Interviewer: What is the target, and where does the antibody sit on it?

Designer: It is a DUF3037 domain-containing protein from Bacteroidales. The site spans a strand and neighbouring helices and loops, mixing hydrophobic and charged side chains. Every structure and binding effect here is predicted, and none is measured.

Interviewer: The target sequence is: MQGKHLYEYAVIRLVPKVEREEFFNVGVILFSKKANFIKSVCLVNEEKLKLYVSEVDRELVFAHLDVFNKICSGSKDGGPIAQLDVPERFRWLTAVRSSCIQTSRPHAGFSDDLDRTLERLFKELVL

The starting antibody Fv is: VH: QVQLVQSGAEVKKPGASVKVSCKAFGYDFTNHLMHWVRQAPGQGLEWVGWILTNISVTNYAQKFQGRVTMTRDTSISTAYMELSRLRSDDTAVYYCARGRTTSPMLHIWGQGTMVTVSS VL: DIQMTQSPSSVSASVGDRVTIACRASESIGDLVNWYQQRPGKAPQLLIYAAKNLESGVPSRFSGSGSGTDFTLTINSLQPEDFATYYCQQYLKEPLTFGGGTKLEIK

Folding the sequences together gives this model.
Amino acid sequence: MQGKHLYEYAVIRLVPKVEREEFFNVGVILFSKKANFIKSVCLVNEEKLKLYVSEVDRELVFAHLDVFNKICSGSKDGGPIAQLDVPERFRWLTAVRSSCIQTSRPHAGFSDDLDRTLERLFKELVL
Amino acid sequence: QVQLVQSGAEVKKPGASVKVSCKAFGYDFTNHLMHWVRQAPGQGLEWVGWILTNISVTNYAQKFQGRVTMTRDTSISTAYMELSRLRSDDTAVYYCARGRTTSPMLHIWGQGTMVTVSS
Amino acid sequence: DIQMTQSPSSVSASVGDRVTIACRASESIGDLVNWYQQRPGKAPQLLIYAAKNLESGVPSRFSGSGSGTDFTLTINSLQPEDFATYYCQQYLKEPLTFGGGTKLEIK
Repeated sequence: MQGKHLYEYAVIRLVPKVEREEFFNVGVILFSKKANFIKSVCLVNEEKLKLYVSEVDRELVFAHLDVFNKICSGSKDGGPIAQLDVPERFRWLTAVRSSCIQTSRPHAGFSDDLDRTLERLFKELVL
Repeated sequence: QVQLVQSGAEVKKPGASVKVSCKAFGYDFTNHLMHWVRQAPGQGLEWVGWILTNISVTNYAQKFQGRVTMTRDTSISTAYMELSRLRSDDTAVYYCARGRTTSPMLHIWGQGTMVTVSS
Repeated sequence: DIQMTQSPSSVSASVGDRVTIACRASESIGDLVNWYQQRPGKAPQLLIYAAKNLESGVPSRFSGSGSGTDFTLTINSLQPEDFATYYCQQYLKEPLTFGGGTKLEIK
């Protein structure tokens, strides 16, 4: 019990056309307030993306994903949102929006190794 | 400036191992695929595999499965490729390369590392 | 595995010429083809992605076309610095595979 961290995770989704309510998973973001932890892991399946080329611009997808990851990591070139603290970046990144990159709602759990938990979730939900 | 700088040339005997490094500059090292591509002298390009730089997720071409290990050290923004049980036909220039995030559009390449395997 | 067959293997041309290089995939890959330029002793450089889009900083004399299985790279008004080897590469699925290359030599 001691040494466990409360975390929240969300699945990162590619949404080719919002009106269809269709998506596929392209990553995981994991956050723990007490550990001051926020990380994302992303990978886009090109075969799945190919099926939607008439619905979404590939370059727009990767541009949005790039911005998402810069905000997540707090990168200097990620703009004003990337300069916010960890909890605020997580809330912004998991907020509902009409973009080709969205997230699920956050889900809570406990972990004694946040990086290993992120890797497990990524393998289970995205790969 | 965004760039990848690789370790120097290596000369090895058959059966040995080699570990090539690729240090990243000018960008956030994490959340990218680092690809490794090799080119035998006078020949074309051959994909070896990739490593995702923020976790230990890798994917290797079948030809190299069991002989190649890709790792990274995020504290020094460096990716590694180790190839074991070297043969003379492993003689090649080994490149690291990346795209924007996980895009397989490889627009940044290292300068290459010549690995020579000879008896 | 998806095979990429590139032709011709070499071509000689003069400055100012129009050169076309072909690449064929063994199965439909949509537009998921990159084109690279490799000068002697240098790493490859991305020229074109998604069959037809120029990478930033690439001169407009380069163009790409095609979809499905048949792709072309065209160089309009060949310049001396275009003397290099050119590779196509599919990125629909792994393993990522390259064409055999086309060596462009200036007469």

How do they meet?

Designer: Numbering is sequential along each chain, and residues not marked heavy or light are the target's. Heavy Leu52, Ile55 and Val57 in CDR-H2 cover a patch around target Val41 and Phe122, while heavy Leu33 and Trp50 meet target Leu43. CDR-H3 reaches target Glu46 and Asp66, and light Leu92 in CDR-L3 rests against target Glu47 and Lys50.

Interviewer: Is heavy N31W/I55F with light I29Y an upgrade over the starting design?

Designer: No, it's predicted to be a large downgrade. Heavy Trp31 reaches Ser73 but loses the asparagine's hydrogen bond to the Ser40 backbone. Heavy Phe55 trades Phe122 for Leu118, light Tyr29 leans on Lys50, and heavy Thr101 leaves Asp66. Three new aromatic rings may be too bulky, though none can be blamed individually.

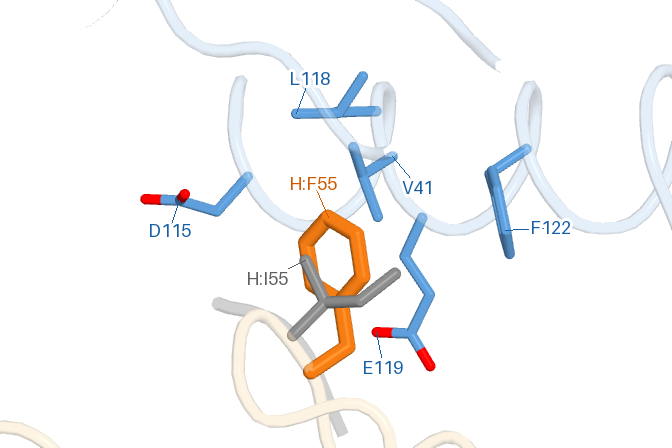
Heavy I55F near target Val41, Leu118, Glu119 and Phe122, with the old side chain gray, the new one orange and target residues blue. Throughout, dashed lines are the polar contacts of just the one model drawn; the text follows the consensus of the predictions, so the two can differ.

Interviewer: I wonder whether heavy V57Y with light Y49L makes this a weaker binder.

Designer: Not weaker, just about equivalent in the prediction. Heavy position 57 exchanges Phe122 for Leu127, plausibly an even hydrophobic trade, and heavy Thr102 picks up Cys42. Light position 49, in the framework, only grazes Glu59 either way.

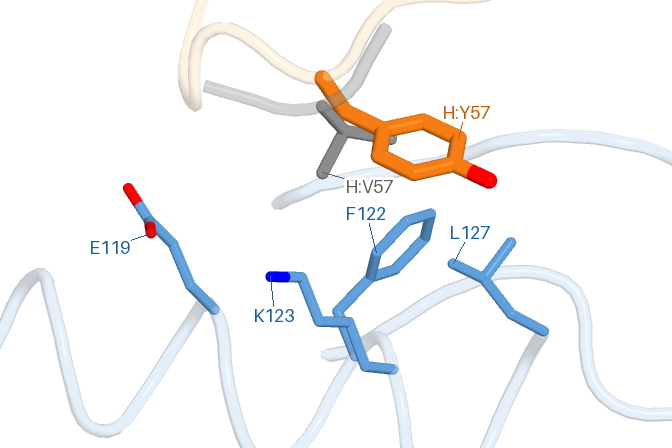
Heavy V57Y with target Glu119, Phe122, Lys123 and Leu127.

Interviewer: What does heavy L52I/T101E with light L92A do to affinity?

Designer: Nothing meaningful; computed affinity holds steady. Heavy Ile52 covers Val41 and Phe122 as leucine does. Heavy Glu101 loses contact with the like-charged Asp66, and light Ala92 gives up most of the contact with Glu47 and Lys50. A new backbone hydrogen bond from heavy Asn54 to Lys39 may help compensate.

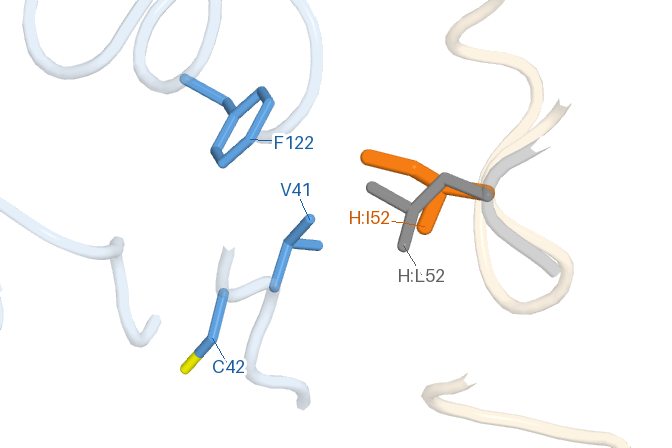
Heavy L52I with target Val41, Cys42 and Phe122.

Interviewer: Does heavy L33I/S103T compromise binding relative to the running best?

Designer: No, it's a predicted improvement, and both mutations carry forward. Heavy Thr103 settles against Phe62, which serine only brushes, while heavy Ile33 draws back from Leu43. Heavy Asn54 gains a backbone hydrogen bond to Lys39 and heavy Ile55 reaches Leu118, though heavy Leu52 leaves Val41 and heavy Pro104 leaves Glu46. The benefit may lie in this overall resettling.

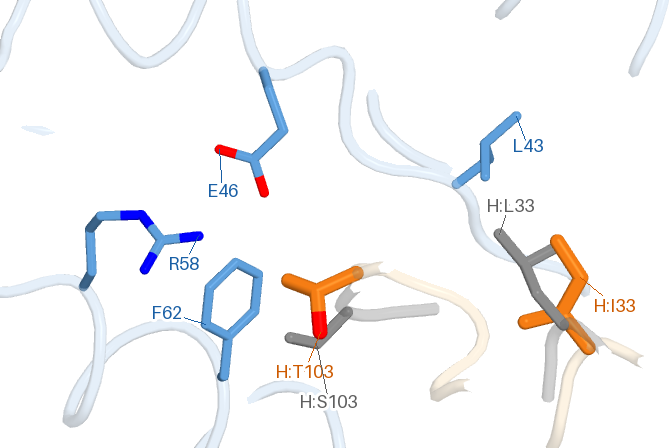
Heavy L33I/S103T with target Leu43, Glu46, Arg58 and Phe62.

Interviewer: Does the heavy I55V/R100Y/T101G mutant bind more tightly than the running best?

Designer: No, modelled binding is essentially unchanged. Heavy Val55 loses Phe122 but keeps Val41, Leu118 and Glu119. Heavy positions 100 and 101 make little contact before or after, so they probably have little to lose.

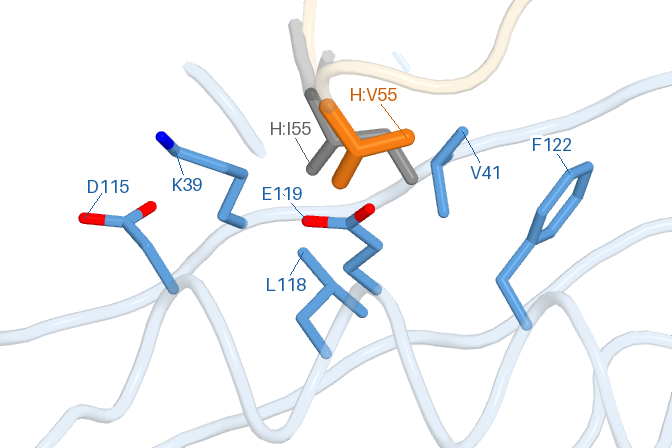
Heavy I55V with target Val41, Leu118, Glu119 and Phe122.

Interviewer: Real talk, is heavy V57N/T102L bad news for binding?

Designer: Yes, predicted binding suffers. Heavy Val57 lies against Glu119 and Phe122, whereas the polar asparagine merely skims Lys123 and Leu127. Heavy Leu102 reaches Cys42, but heavy Asn54 loses its bond to Lys39. Uncovering Phe122 with no firm replacement contact is one possible cost.

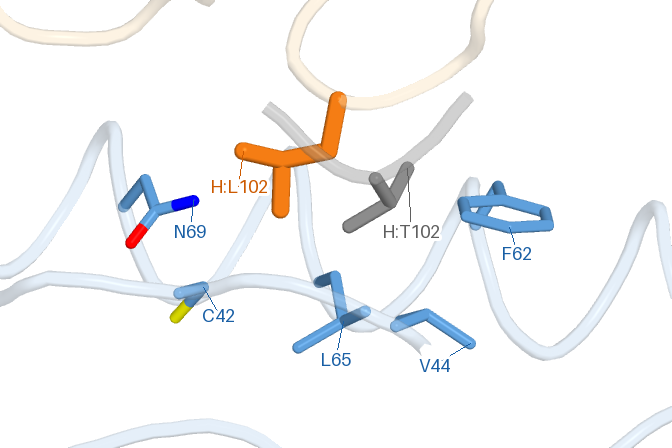
Heavy T102L with target Cys42, Val44, Phe62 and Leu65.

Interviewer: Is heavy T102S with light L92A an upgrade over the running best?

Designer: No, it's a computed downgrade. Heavy Ser102 trades threonine's faint contacts for Leu43, but light Ala92 loses Lys50 and hardly reaches Glu47. Those charged side chains have hydrocarbon stems that leucine can cover, and losing that cover may outweigh new contacts, such as light Leu32 with Lys50.

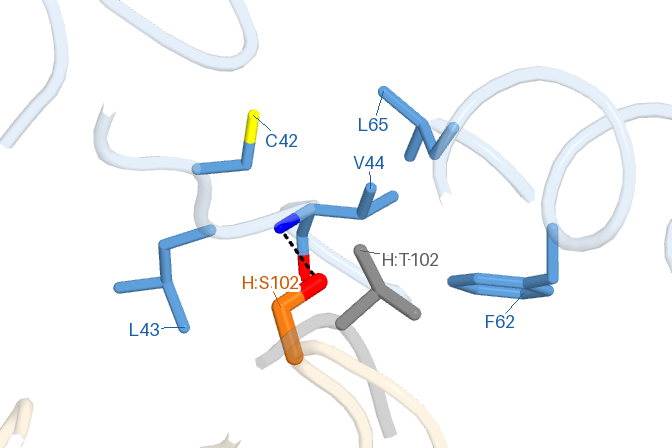
Heavy T102S with target Cys42, Leu43, Val44 and Phe62.

Interviewer: Might you tell me whether heavy N54T/I55V/T102A makes a weaker binder?

Designer: Not weaker; it's predicted to be stronger, in fact, and becomes the running best. Heavy Thr54 gives up asparagine's hydrogen bonds to Lys39 and Ser40 and sits against Val41. Heavy Val55 releases Val41 and Phe122 but keeps Leu118 and Glu119. Heavy Ala102 tucks against Cys42, and heavy Val57 gains Lys123. Compact side chains may fit better together here, but no single mutation is isolated.

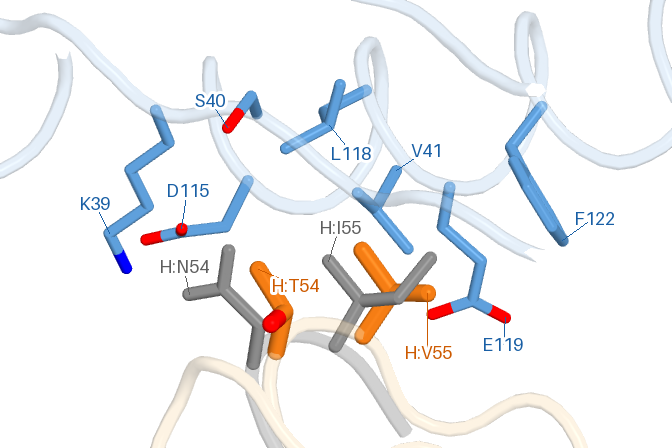
Heavy N54T/I55V with target Lys39, Ser40, Val41, Leu118 and Glu119.

Interviewer: What does light G30S/L92A do to affinity?

Designer: It lowers the predicted affinity. Light position 30 stays at the fringe of Lys50 either way. Light Ala92 loses leucine's close fit with Glu47 and Lys50, and light Lys93 loses its salt bridge to Glu47, suggesting that the leucine helps position its neighbour.

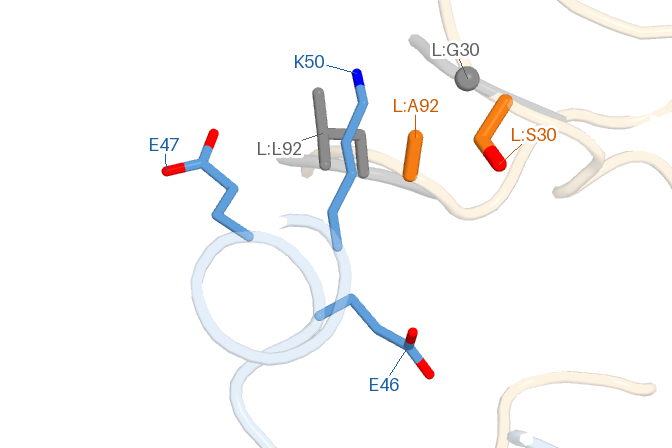
Light G30S/L92A with target Glu46, Glu47 and Lys50.

Interviewer: Does heavy T103S with light L92A compromise binding?

Designer: Yes, it compromises modelled binding. Heavy Ser103 keeps Phe62, but light Ala92 retreats from Glu47 and Lys50, and light Lys93 disengages from Glu47. Heavy Arg100 gains a salt bridge to Glu59 and heavy Thr101 a hydrogen bond to Asp66, apparently without making up the loss.

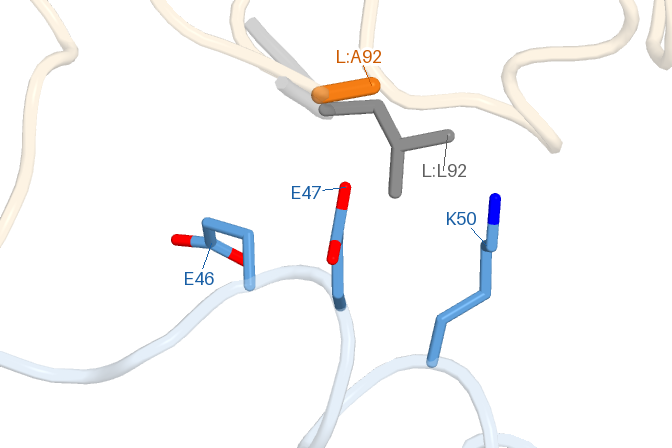
Light L92A with target Glu46, Glu47 and Lys50.

Interviewer: Does the heavy T101S/T103S mutant hold the target more tightly?

Designer: No, expected binding is essentially unchanged. Heavy Ser101 replaces glancing contacts with a hydrogen bond to Asn69, and heavy Ser103 still meets Phe62. That tolerance points to light L92A as the likelier problem in the previous mutant.

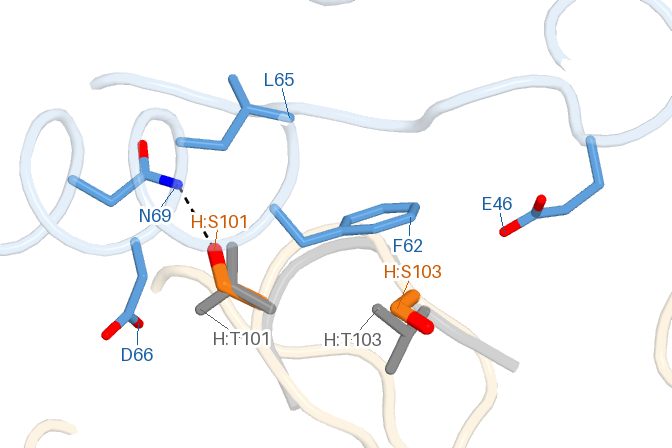
Heavy T101S/T103S with target Phe62, Asp66 and Asn69.

Interviewer: Frankly, is light L92G/K93T bad news for binding?

Designer: Yes, binding is predicted to suffer. Light Gly92 has no side chain to lay across Glu47 and Lys50, and the uncharged light Thr93 cannot form the salt bridge to Glu47. The backbone hydrogen bond from light Ser28 to Lys50 disappears too.

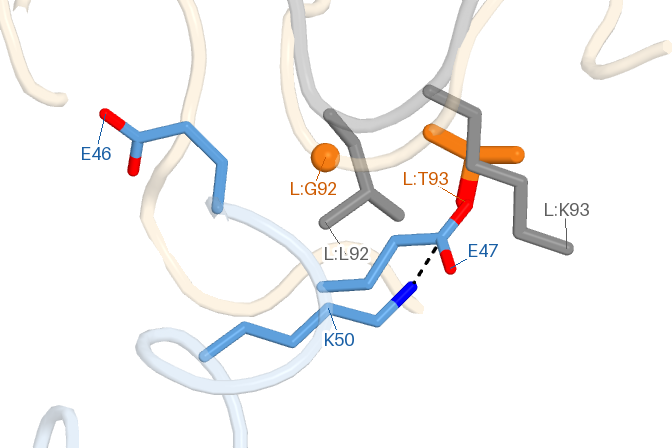
Light L92G/K93T with target Glu46, Glu47 and Lys50.

Interviewer: Is heavy T101Y with light Y49H an upgrade?

Designer: No, the prediction is a sideways move. Heavy Tyr101 presses against Phe62 and Asp66, and light His49 hydrogen-bonds to Glu59, all in place of marginal contacts. The contacts don't explain why this brings no benefit.

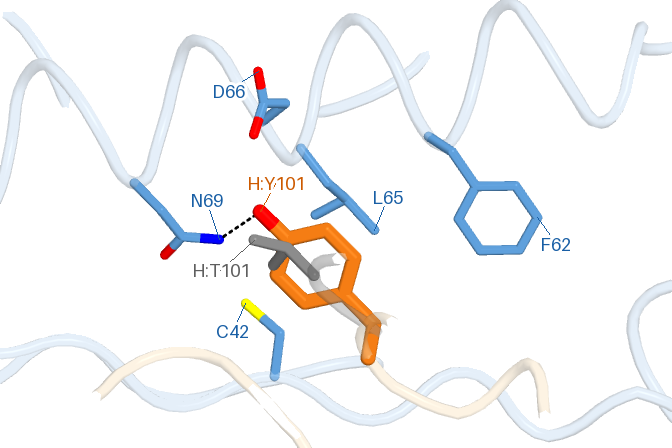
Heavy T101Y with target Phe62, Leu65, Asp66 and Asn69.

Interviewer: I wonder if heavy R100F/T103S with light L92A gives a weaker binder.

Designer: Yes, a weaker binder by prediction. Heavy Phe100 meets Asp66 where arginine has no lasting contact, and heavy Ser103 retains Phe62. But light Ala92 again pulls back from Glu47 and Lys50, and light Ser28 loses its bond to Lys50, which seems the likelier cost.

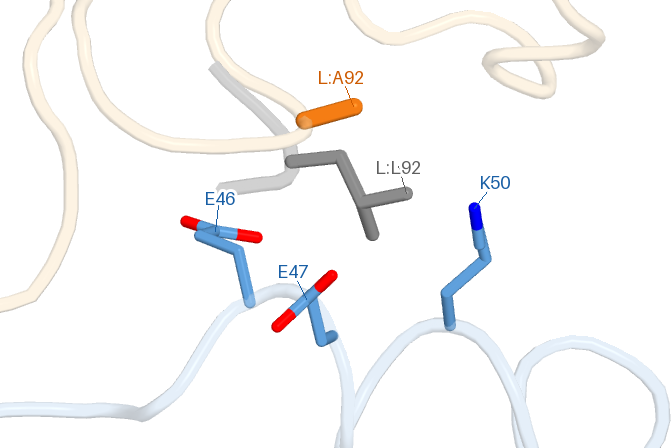
Light L92A beside target Glu46, Glu47 and Lys50.

Interviewer: What does heavy N31H/S56G do to affinity?

Designer: Nothing meaningful; modelled affinity holds steady. Heavy His31 firms up a faint contact with Asn69, while heavy Gly56 drops one with Glu119. Heavy Val57 gains Glu119, and heavy Thr101 gains Leu65 and a hydrogen bond to Asp66, yet again added contacts don't track the outcome.

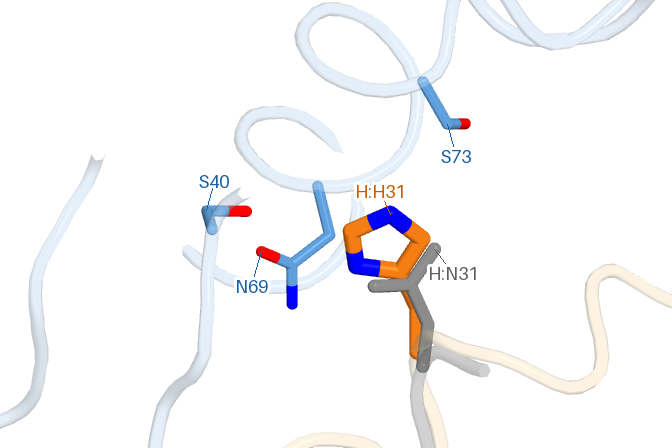
Heavy N31H with target Ser40, Asn69 and Ser73.

Interviewer: Does heavy L52I/T101G/T103S compromise binding relative to the running best?

Designer: No, it's predicted to match it. Heavy Ile52 keeps Phe122 and adds Val41, heavy Gly101 sheds only slight contacts, and heavy Ser103 stays on Phe62. The hydrophobic contacts survive, which may be why little changes.

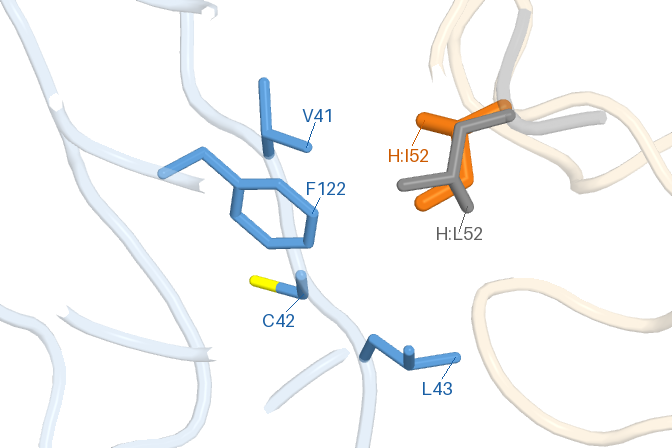
Heavy L52I with target Val41, Cys42, Leu43 and Phe122.

Interviewer: Does the heavy D28I/T103S mutant bind more tightly than the running best?

Designer: Yes, it's predicted to bind more tightly, and both mutations are kept. In CDR-H1, heavy Asp28 scarcely reaches Ser73, whereas isoleucine lies against Ser73 and Ser75. Heavy Ser103 keeps Phe62, heavy Asn31 closes on Asn69, and heavy Thr54 gains Lys39 and a hydrogen bond to the Ser40 backbone. Other mutants with heavy T103S show no gain, so the isoleucine, easier to bury than a charge, is the likelier cause, though it is never tested alone.

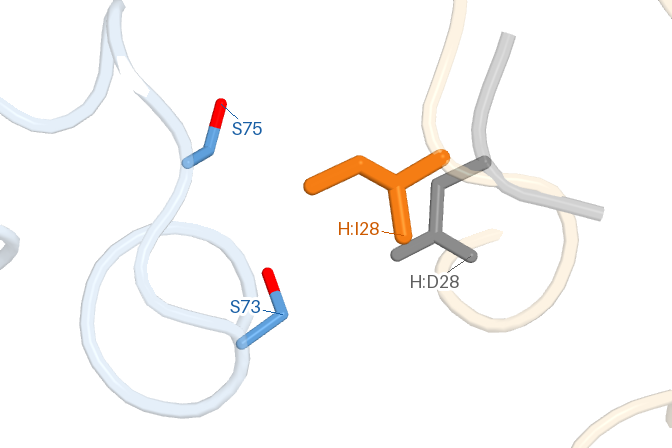
Heavy D28I with target Ser73 and Ser75.

Interviewer: Which design is best overall?

Designer: That one, which carries heavy D28I/L33I/N54T/I55V/T102A, with heavy position 103 back to serine and the light chain unchanged. Its predicted binding is far better than the start's, and its interface is modelled with confidence. Its sequence is: VH: QVQLVQSGAEVKKPGASVKVSCKAFGYIFTNHIMHWVRQAPGQGLEWVGWILTTVSVTNYAQKFQGRVTMTRDTSISTAYMELSRLRSDDTAVYYCARGRTASPMLHIWGQGTMVTVSS VL: DIQMTQSPSSVSASVGDRVTIACRASESIGDLVNWYQQRPGKAPQLLIYAAKNLESGVPSRFSGSGSGTDFTLTINSLQPEDFATYYCQQYLKEPLTFGGGTKLEIK

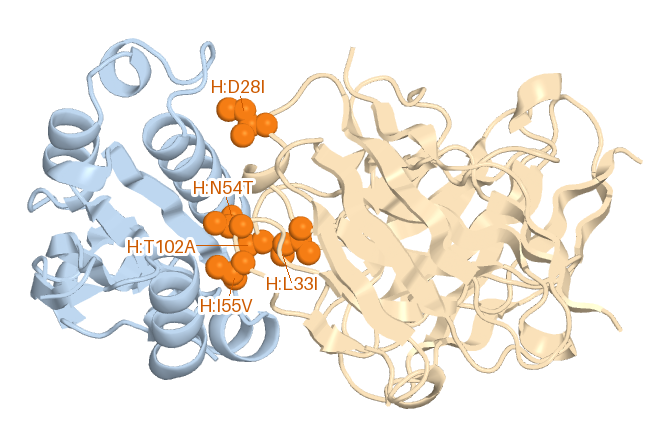
The whole final complex, with the target pale blue, the binder pale orange and side chains that differ from the start as orange spheres.

Interviewer: So what does this target want from a binder?

Designer: The predictions favor compact, largely hydrophobic side chains in CDR-H2: heavy Thr54 on target Lys39 and Val41, heavy Val55 on Leu118 and Glu119, and heavy Leu52 and Val57 on target Phe122. They also favor heavy Ile28 against target Ser73 and Ser75, and a small heavy Ala102 joining heavy Trp50 at Leu43. Because the mutations come in groups, these individual preferences are inferences.

They favor keeping light Leu92 across target Glu47 and Lys50, with the positive light Lys93 beside it. Every mutant that shortens that leucine fares worse, except one made from the starting design. Heavy position 103 meets Phe62 with either serine or threonine, and heavy position 101 tolerates residues from glycine to tyrosine.

They argue against adding several bulky aromatics at once, and against pairing asparagine at heavy position 57 with leucine at heavy position 102. Extra contacts around target Glu59 and Asp66 bring no predicted gain by themselves.